User: My target is a phosphoesterase from Lachnospiraceae, possibly a single domain of it, and my binder is a nanobody.

Target: MRILIISDTHRYHEPLEGILKNDGPFDLMIHCGDLEGEEDQIERLTGPTCACVMVPGNNDFFCTLPRERVLKIAGLNIWITHGHNYYVSMDPSILKSEAYDRGMDIVMFGHTHKPLIDLSGPVIAVNPGSLTYPRQNGRRPSYIVMEIEEGSAPEFEIRYL

Starting nanobody: EVQLVESGGGLVQPGGSLTLSCAASGFTFSTNALAWYRQAPGKKRELVAGIYPDGSILYMDSVKGRFTISRDNAKNSVYLQMNSLRAEDTAVYYCATKLKIGGSSPIVWGQGTLVTVSS

Modelled complex:
Amino acid sequence: MRILIISDTHRYHEPLEGILKNDGPFDLMIHCGDLEGEEDQIERLTGPTCACVMVPGNNDFFCTLPRERVLKIAGLNIWITHGHNYYVSMDPSILKSEAYDRGMDIVMFGHTHKPLIDLSGPVIAVNPGSLTYPRQNGRRPSYIVMEIEEGSAPEFEIRYL
Amino acid sequence: EVQLVESGGGLVQPGGSLTLSCAASGFTFSTNALAWYRQAPGKKRELVAGIYPDGSILYMDSVKGRFTISRDNAKNSVYLQMNSLRAEDTAVYYCATKLKIGGSSPIVWGQGTLVTVSS
Repeated sequence: MRILIISDTHRYHEPLEGILKNDGPFDLMIHCGDLEGEEDQIERLTGPTCACVMVPGNNDFFCTLPRERVLKIAGLNIWITHGHNYYVSMDPSILKSEAYDRGMDIVMFGHTHKPLIDLSGPVIAVNPGSLTYPRQNGRRPSYIVMEIEEGSAPEFEIRYL
Repeated sequence: EVQLVESGGGLVQPGGSLTLSCAASGFTFSTNALAWYRQAPGKKRELVAGIYPDGSILYMDSVKGRFTISRDNAKNSVYLQMNSLRAEDTAVYYCATKLKIGGSSPIVWGQGTLVTVSS
């Protein structure tokens, strides 16, 4: 199962089109928030063959999607949140502790605009960064590709545009 | 045709005040939520405050206690009272609403009004 993880697109879906064309196919696309009204357009871009899961971020005032999602994939519990209510700009370890207390194996978040793969401890934490407004020094826009199969550890790769 | 027209921007000193206005037309104002967003040069557009049809309000932490959003359904207008202005409040301010248009529900934006906070 090949999963695309993106976040913080802030009204500019064009980078996603390029990823789907050049780095696809994907079975699932996960968006960790700050879509700013692009929910319907992003869902149309993934088409009928790629499932689409999205949560709102701190800038998504008009969004009616559930604030958080929990998915079970290959026996793993995956928690999807934008992260803005869990102090991720200050310390991502608070979010990891909350995920542990909730029985999650993986937490996926956004908000910081900085990519992260943290495999340490009992909970894997990943942040794809931003496709449009990256904040890491000198870095290009980023996303994550996840590969997962039953009976194997999940694999994550940060990719850059 | 749907229109959102912002006004009231300008140059103001730190610690000063401004009132922004947004006149709306072409849709049923009283049943729609409205919001103010802002965008500083080279930065993402960000939410400032929103107001729902029932009068409930959301503020971002950076403006709580300094800014007040309000609506006047009789005038089809939403307002942003900005007090205790700081240099970091310098931005183009946009009025926004979400409308169902055909088969989609886009966010509709005004043209923006520039607020500059400088001594």

What is the site like?

Advisor: It consists mostly of loops, which carry target F61 and F62, plus a helical stretch with E39, D40, Q41 and R44. Numbering runs sequentially along each chain, not by an antibody scheme. All structures and outcomes here are computed predictions, not measurements.

User: Explain what A to E at position 35 does to the nanobody's binding.

Advisor: It impairs predicted binding. Binder A35, in CDR1, rests against target F61 and F62, and with glutamate no reliable pose emerges. A larger, charged side chain probably fits poorly against those rings.

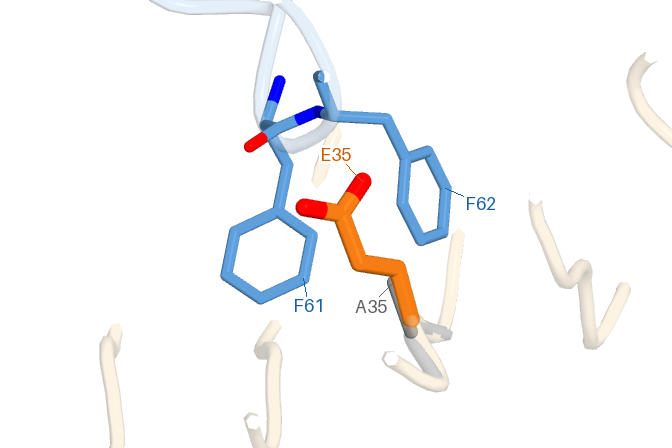
A to E at position 35, overlaid on the earlier pose near target F61 and F62, with the old side chain gray, the new orange and target residues blue. Here and below, any dashes link polar atoms that lie close in one sampled model; the description keeps to bonds found in a majority of the models.

User: Would ordering P to R at position 106 give me a better binder?

Advisor: Yes, a better one is predicted, and it becomes the working design. The CDR3 proline has no steady contact, and arginine only grazes target G37, but binder S104 gains a hydrogen bond to target R44. Replacing the rigid proline may let the loop settle differently.

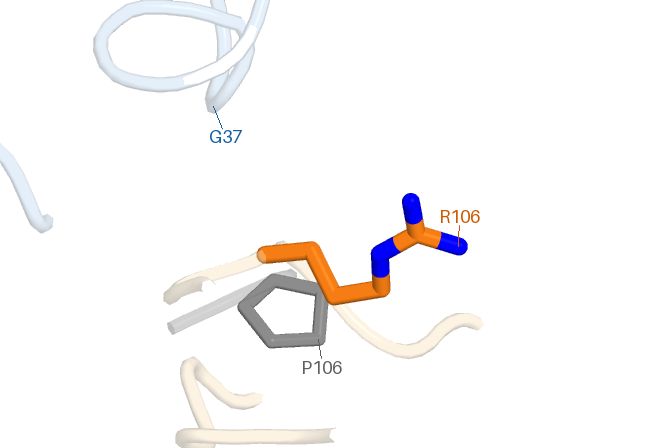
P to R at position 106, with target G37.

User: Is I to R at position 107 harmful or helpful to the complex?

Advisor: Very harmful, by prediction. Binder I107, in CDR3, lies against target E36, G37 and F62, while the arginine design cannot be placed with confidence. Nonpolar packing seems to matter here, despite the acidic neighbour.

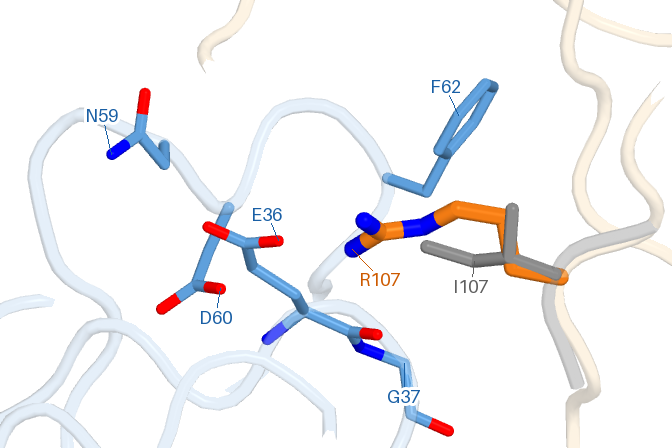
I to R at position 107, overlaid on the earlier pose near target E36, G37 and F62.

User: Does S to R at position 104 improve binding, or is it a liability?

Advisor: Neither; it's predicted to be neutral, and is not kept. Serine's hydrogen bond to target R44 gives way to packing against it, and binder S105 loses a backbone hydrogen bond to target D40. The added packing may offset both that loss and the closeness of two positive charges.

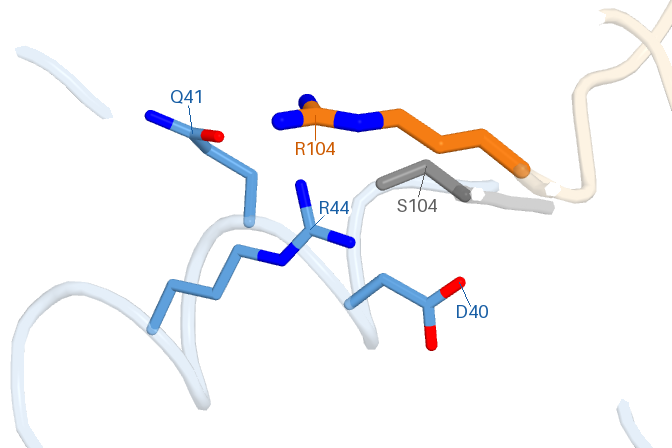
S to R at position 104, with target D40, Q41 and R44.

User: State whether I to K at position 107 is favourable or unfavourable.

Advisor: Strongly unfavourable in the prediction. Isoleucine's fit against target E36, G37 and F62 is replaced by an uncertain pose. As with arginine, a charge probably sits badly beside the ring of F62.

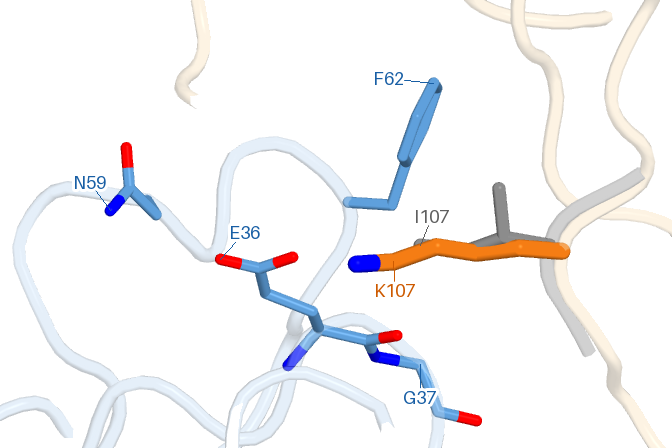
I to K at position 107, overlaid on the earlier pose near target E36, G37 and F62.

User: What is your best estimate: does A to V at position 33 strengthen, weaken or preserve binding?

Advisor: It greatly weakens binding, by this computed estimate. Binder A33, in CDR1, touches target F61 and F62, and valine leaves no dependable pose. Valine is also nonpolar, so its extra bulk is the likely problem.

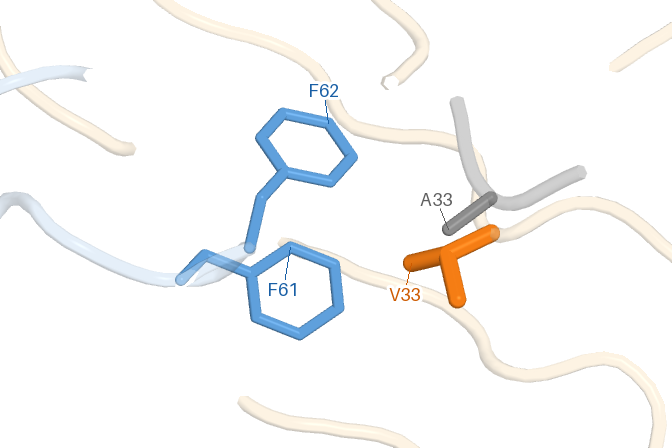
A to V at position 33, with target F61 and F62.

User: Explain what A to F at position 33 does to binding.

Advisor: It severely impairs predicted binding. Aromatic rings can stack, but where alanine nestles against target F61 and F62, phenylalanine yields no convincing arrangement. Together with valine, this suggests room for only a small side chain.

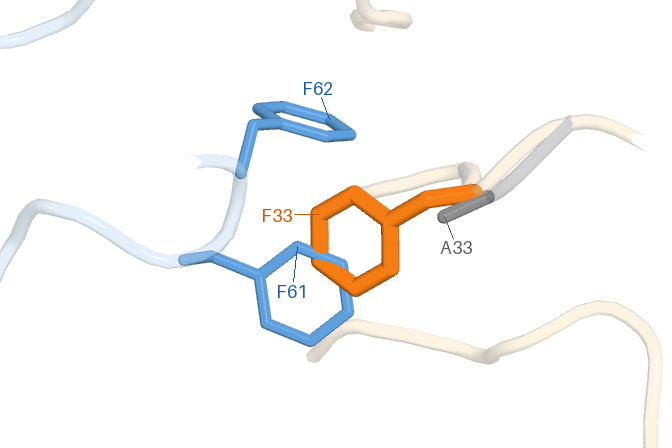
A to F at position 33, overlaid on the earlier pose near target F61 and F62.

User: Would S to E at position 104 give me a better binder than I have now?

Advisor: Yes, it is predicted to. Serine offers target R44 a hydrogen bond, whereas glutamate forms a salt bridge with it and lies against both D40 and R44. Since arginine here brings no gain, the complementary charge probably matters. The working design now carries E104 and R106.

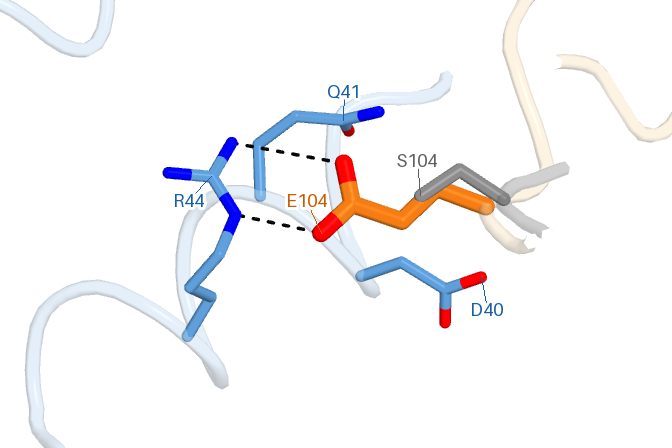
S to E at position 104, with target D40, Q41 and R44.

User: Is L to M at position 34 harmful or helpful?

Advisor: Neither; the prediction is roughly neutral, so leucine stays. Either residue at this CDR1 position only brushes target F61 and F62, which may be why the exchange matters little.

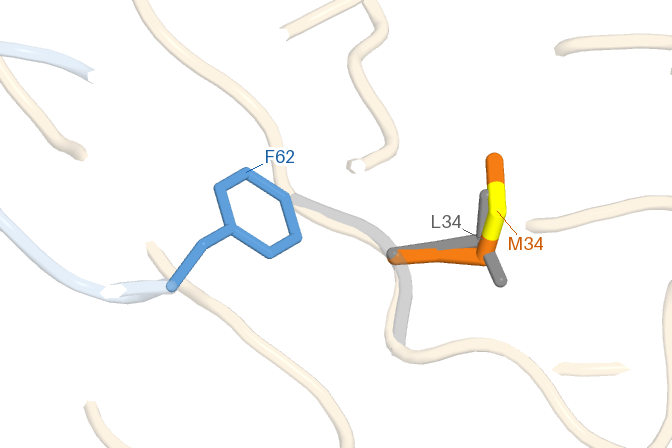
L to M at position 34, with target F62.

User: Does Y to F at position 52 improve binding, or is it a liability?

Advisor: Neither; modelled binding is about the same, and the edit is not adopted. In CDR2, both rings lean on target F61, suggesting that the tyrosine hydroxyl adds little.

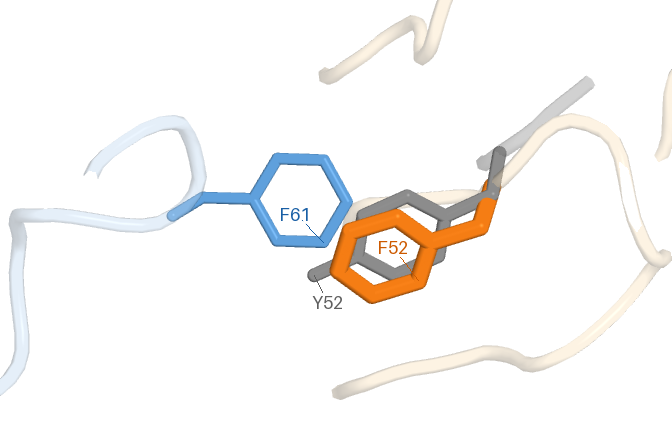
Y to F at position 52, with target F61.

User: State whether K to W at position 98 is favourable or unfavourable.

Advisor: Unfavourable for predicted binding. Binder K98, in CDR3, forms a salt bridge with target E39, lies against F62 and hydrogen bonds to that residue's backbone. Tryptophan touches target G37 and F62 but makes neither polar link, and its packing apparently cannot compensate.

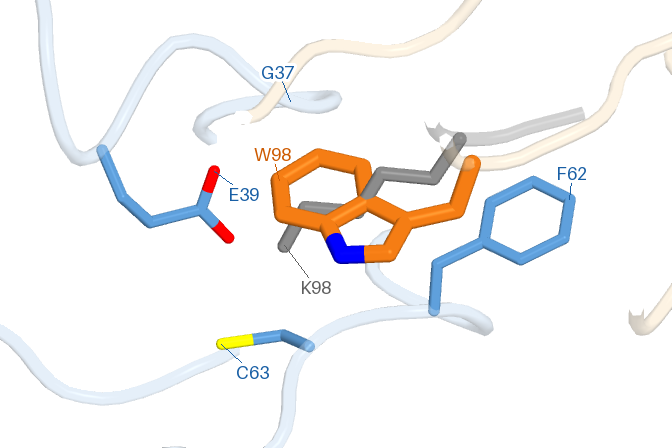
K to W at position 98, with target G37, E39, F62 and C63.

User: Could you estimate whether Y to R at position 52 strengthens, weakens or preserves binding?

Advisor: It strengthens binding, by this prediction, and joins the working design. Arginine keeps the packing against target F61 and adds a hydrogen bond to its backbone. That bond plausibly outweighs binder A33 losing touch with F61.

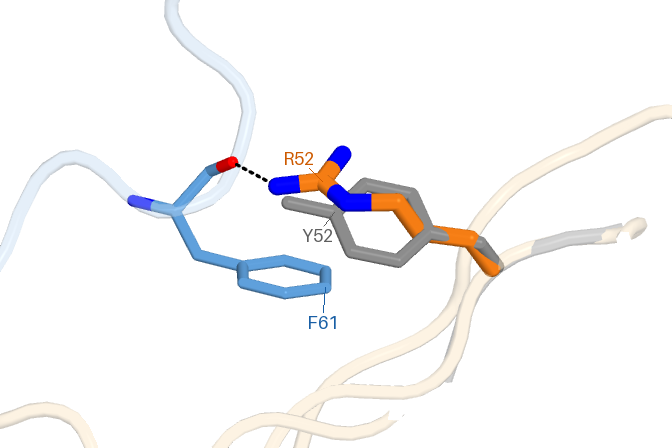
Y to R at position 52, with target F61.

User: Explain what R to W at position 52 does to binding.

Advisor: It impairs modelled binding, so arginine stays. Tryptophan still meets target F61, but the backbone hydrogen bond disappears, as does one between binder E104 and target Q41. All three aromatics tried here supply only packing, which points to arginine's hydrogen bond as its advantage.

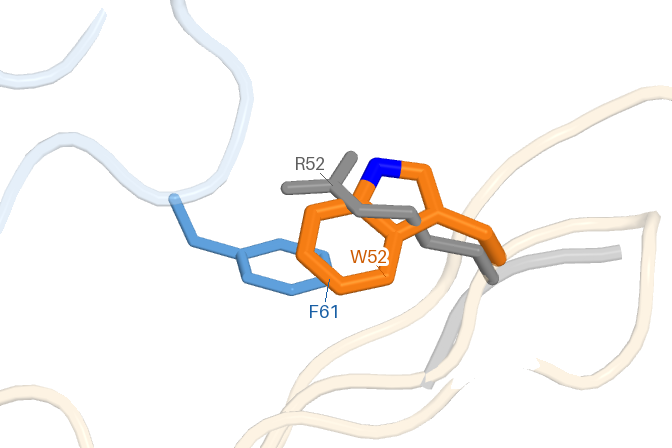
R to W at position 52, with target F61.

User: Would ordering L to M at position 58 give me a better binder?

Advisor: No, an equivalent one is expected, so the working design is unchanged. At this CDR2 position, methionine rests on target F61 as leucine does, in keeping with their similar size and nonpolar character.

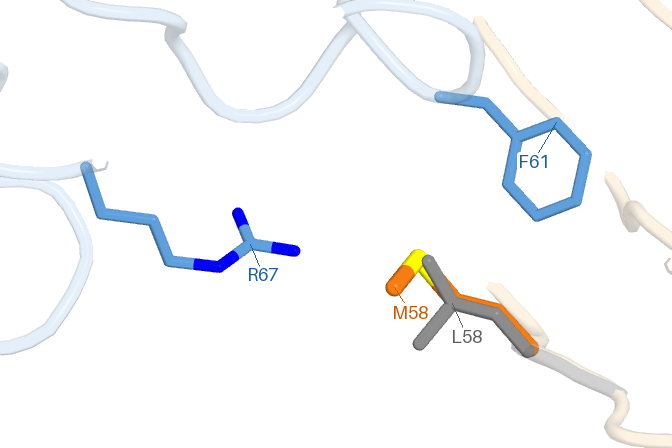
L to M at position 58, with target F61 and R67.

User: Is L to E at position 58 harmful or helpful?

Advisor: Neither; it is computed to be roughly neutral, and leucine is retained. Glutamate preserves the contact with target F61. Perhaps its carbon stem does the packing while its charged tip stays in water.

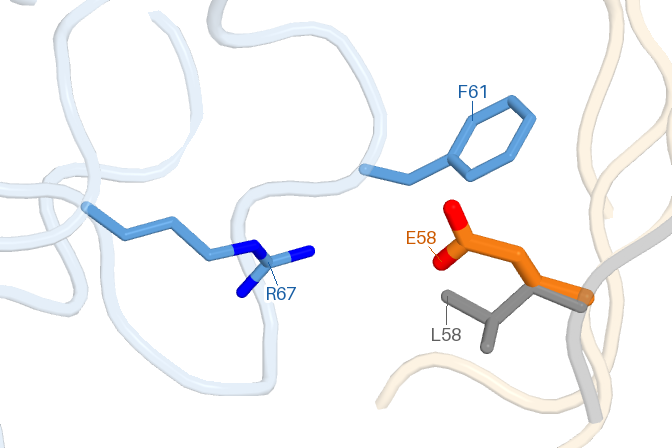
L to E at position 58, with target F61 and R67.

User: Which design is best overall?

Advisor: The one combining P to R at position 106, S to E at position 104 and Y to R at position 52. It is predicted to bind far better than the start, with moderate confidence in the modelled interface.

Final nanobody: EVQLVESGGGLVQPGGSLTLSCAASGFTFSTNALAWYRQAPGKKRELVAGIRPDGSILYMDSVKGRFTISRDNAKNSVYLQMNSLRAEDTAVYYCATKLKIGGESRIVWGQGTLVTVSS

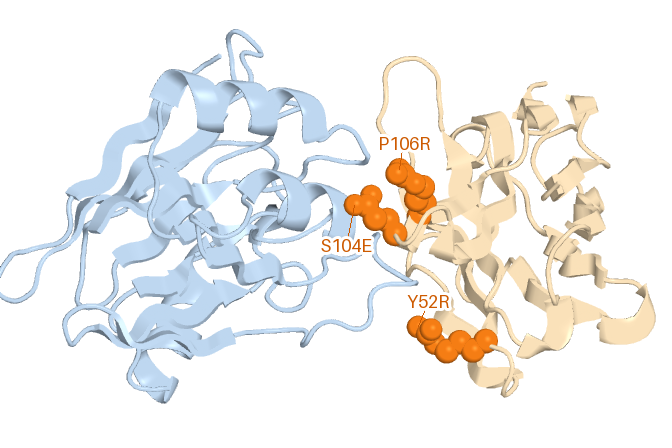
The whole final complex, with the target pale blue, the binder pale orange and side chains that differ from the start as orange spheres.

User: What does this target want from a binder?

Advisor: The predictions favour a close fit around target F61 and F62: small alanines at binder positions 33 and 35, and nonpolar I107. They also favour side chains that combine packing with polar links, namely binder R52 to the backbone of target F61, K98 to target E39, and E104 to target R44. Arginine is preferred to proline at 106, perhaps for loop shape.

Binder Y37 and L47 hydrogen bond to target N59, and binder K44, R45, A96 and W109 add packing, though no edit tests these. Positions 34 and 58 tolerate the replacements tried. The predictions argue against bulk at 33, glutamate at 35, positive charge at 107, and trading the polar links at 52 or 98 for tryptophan.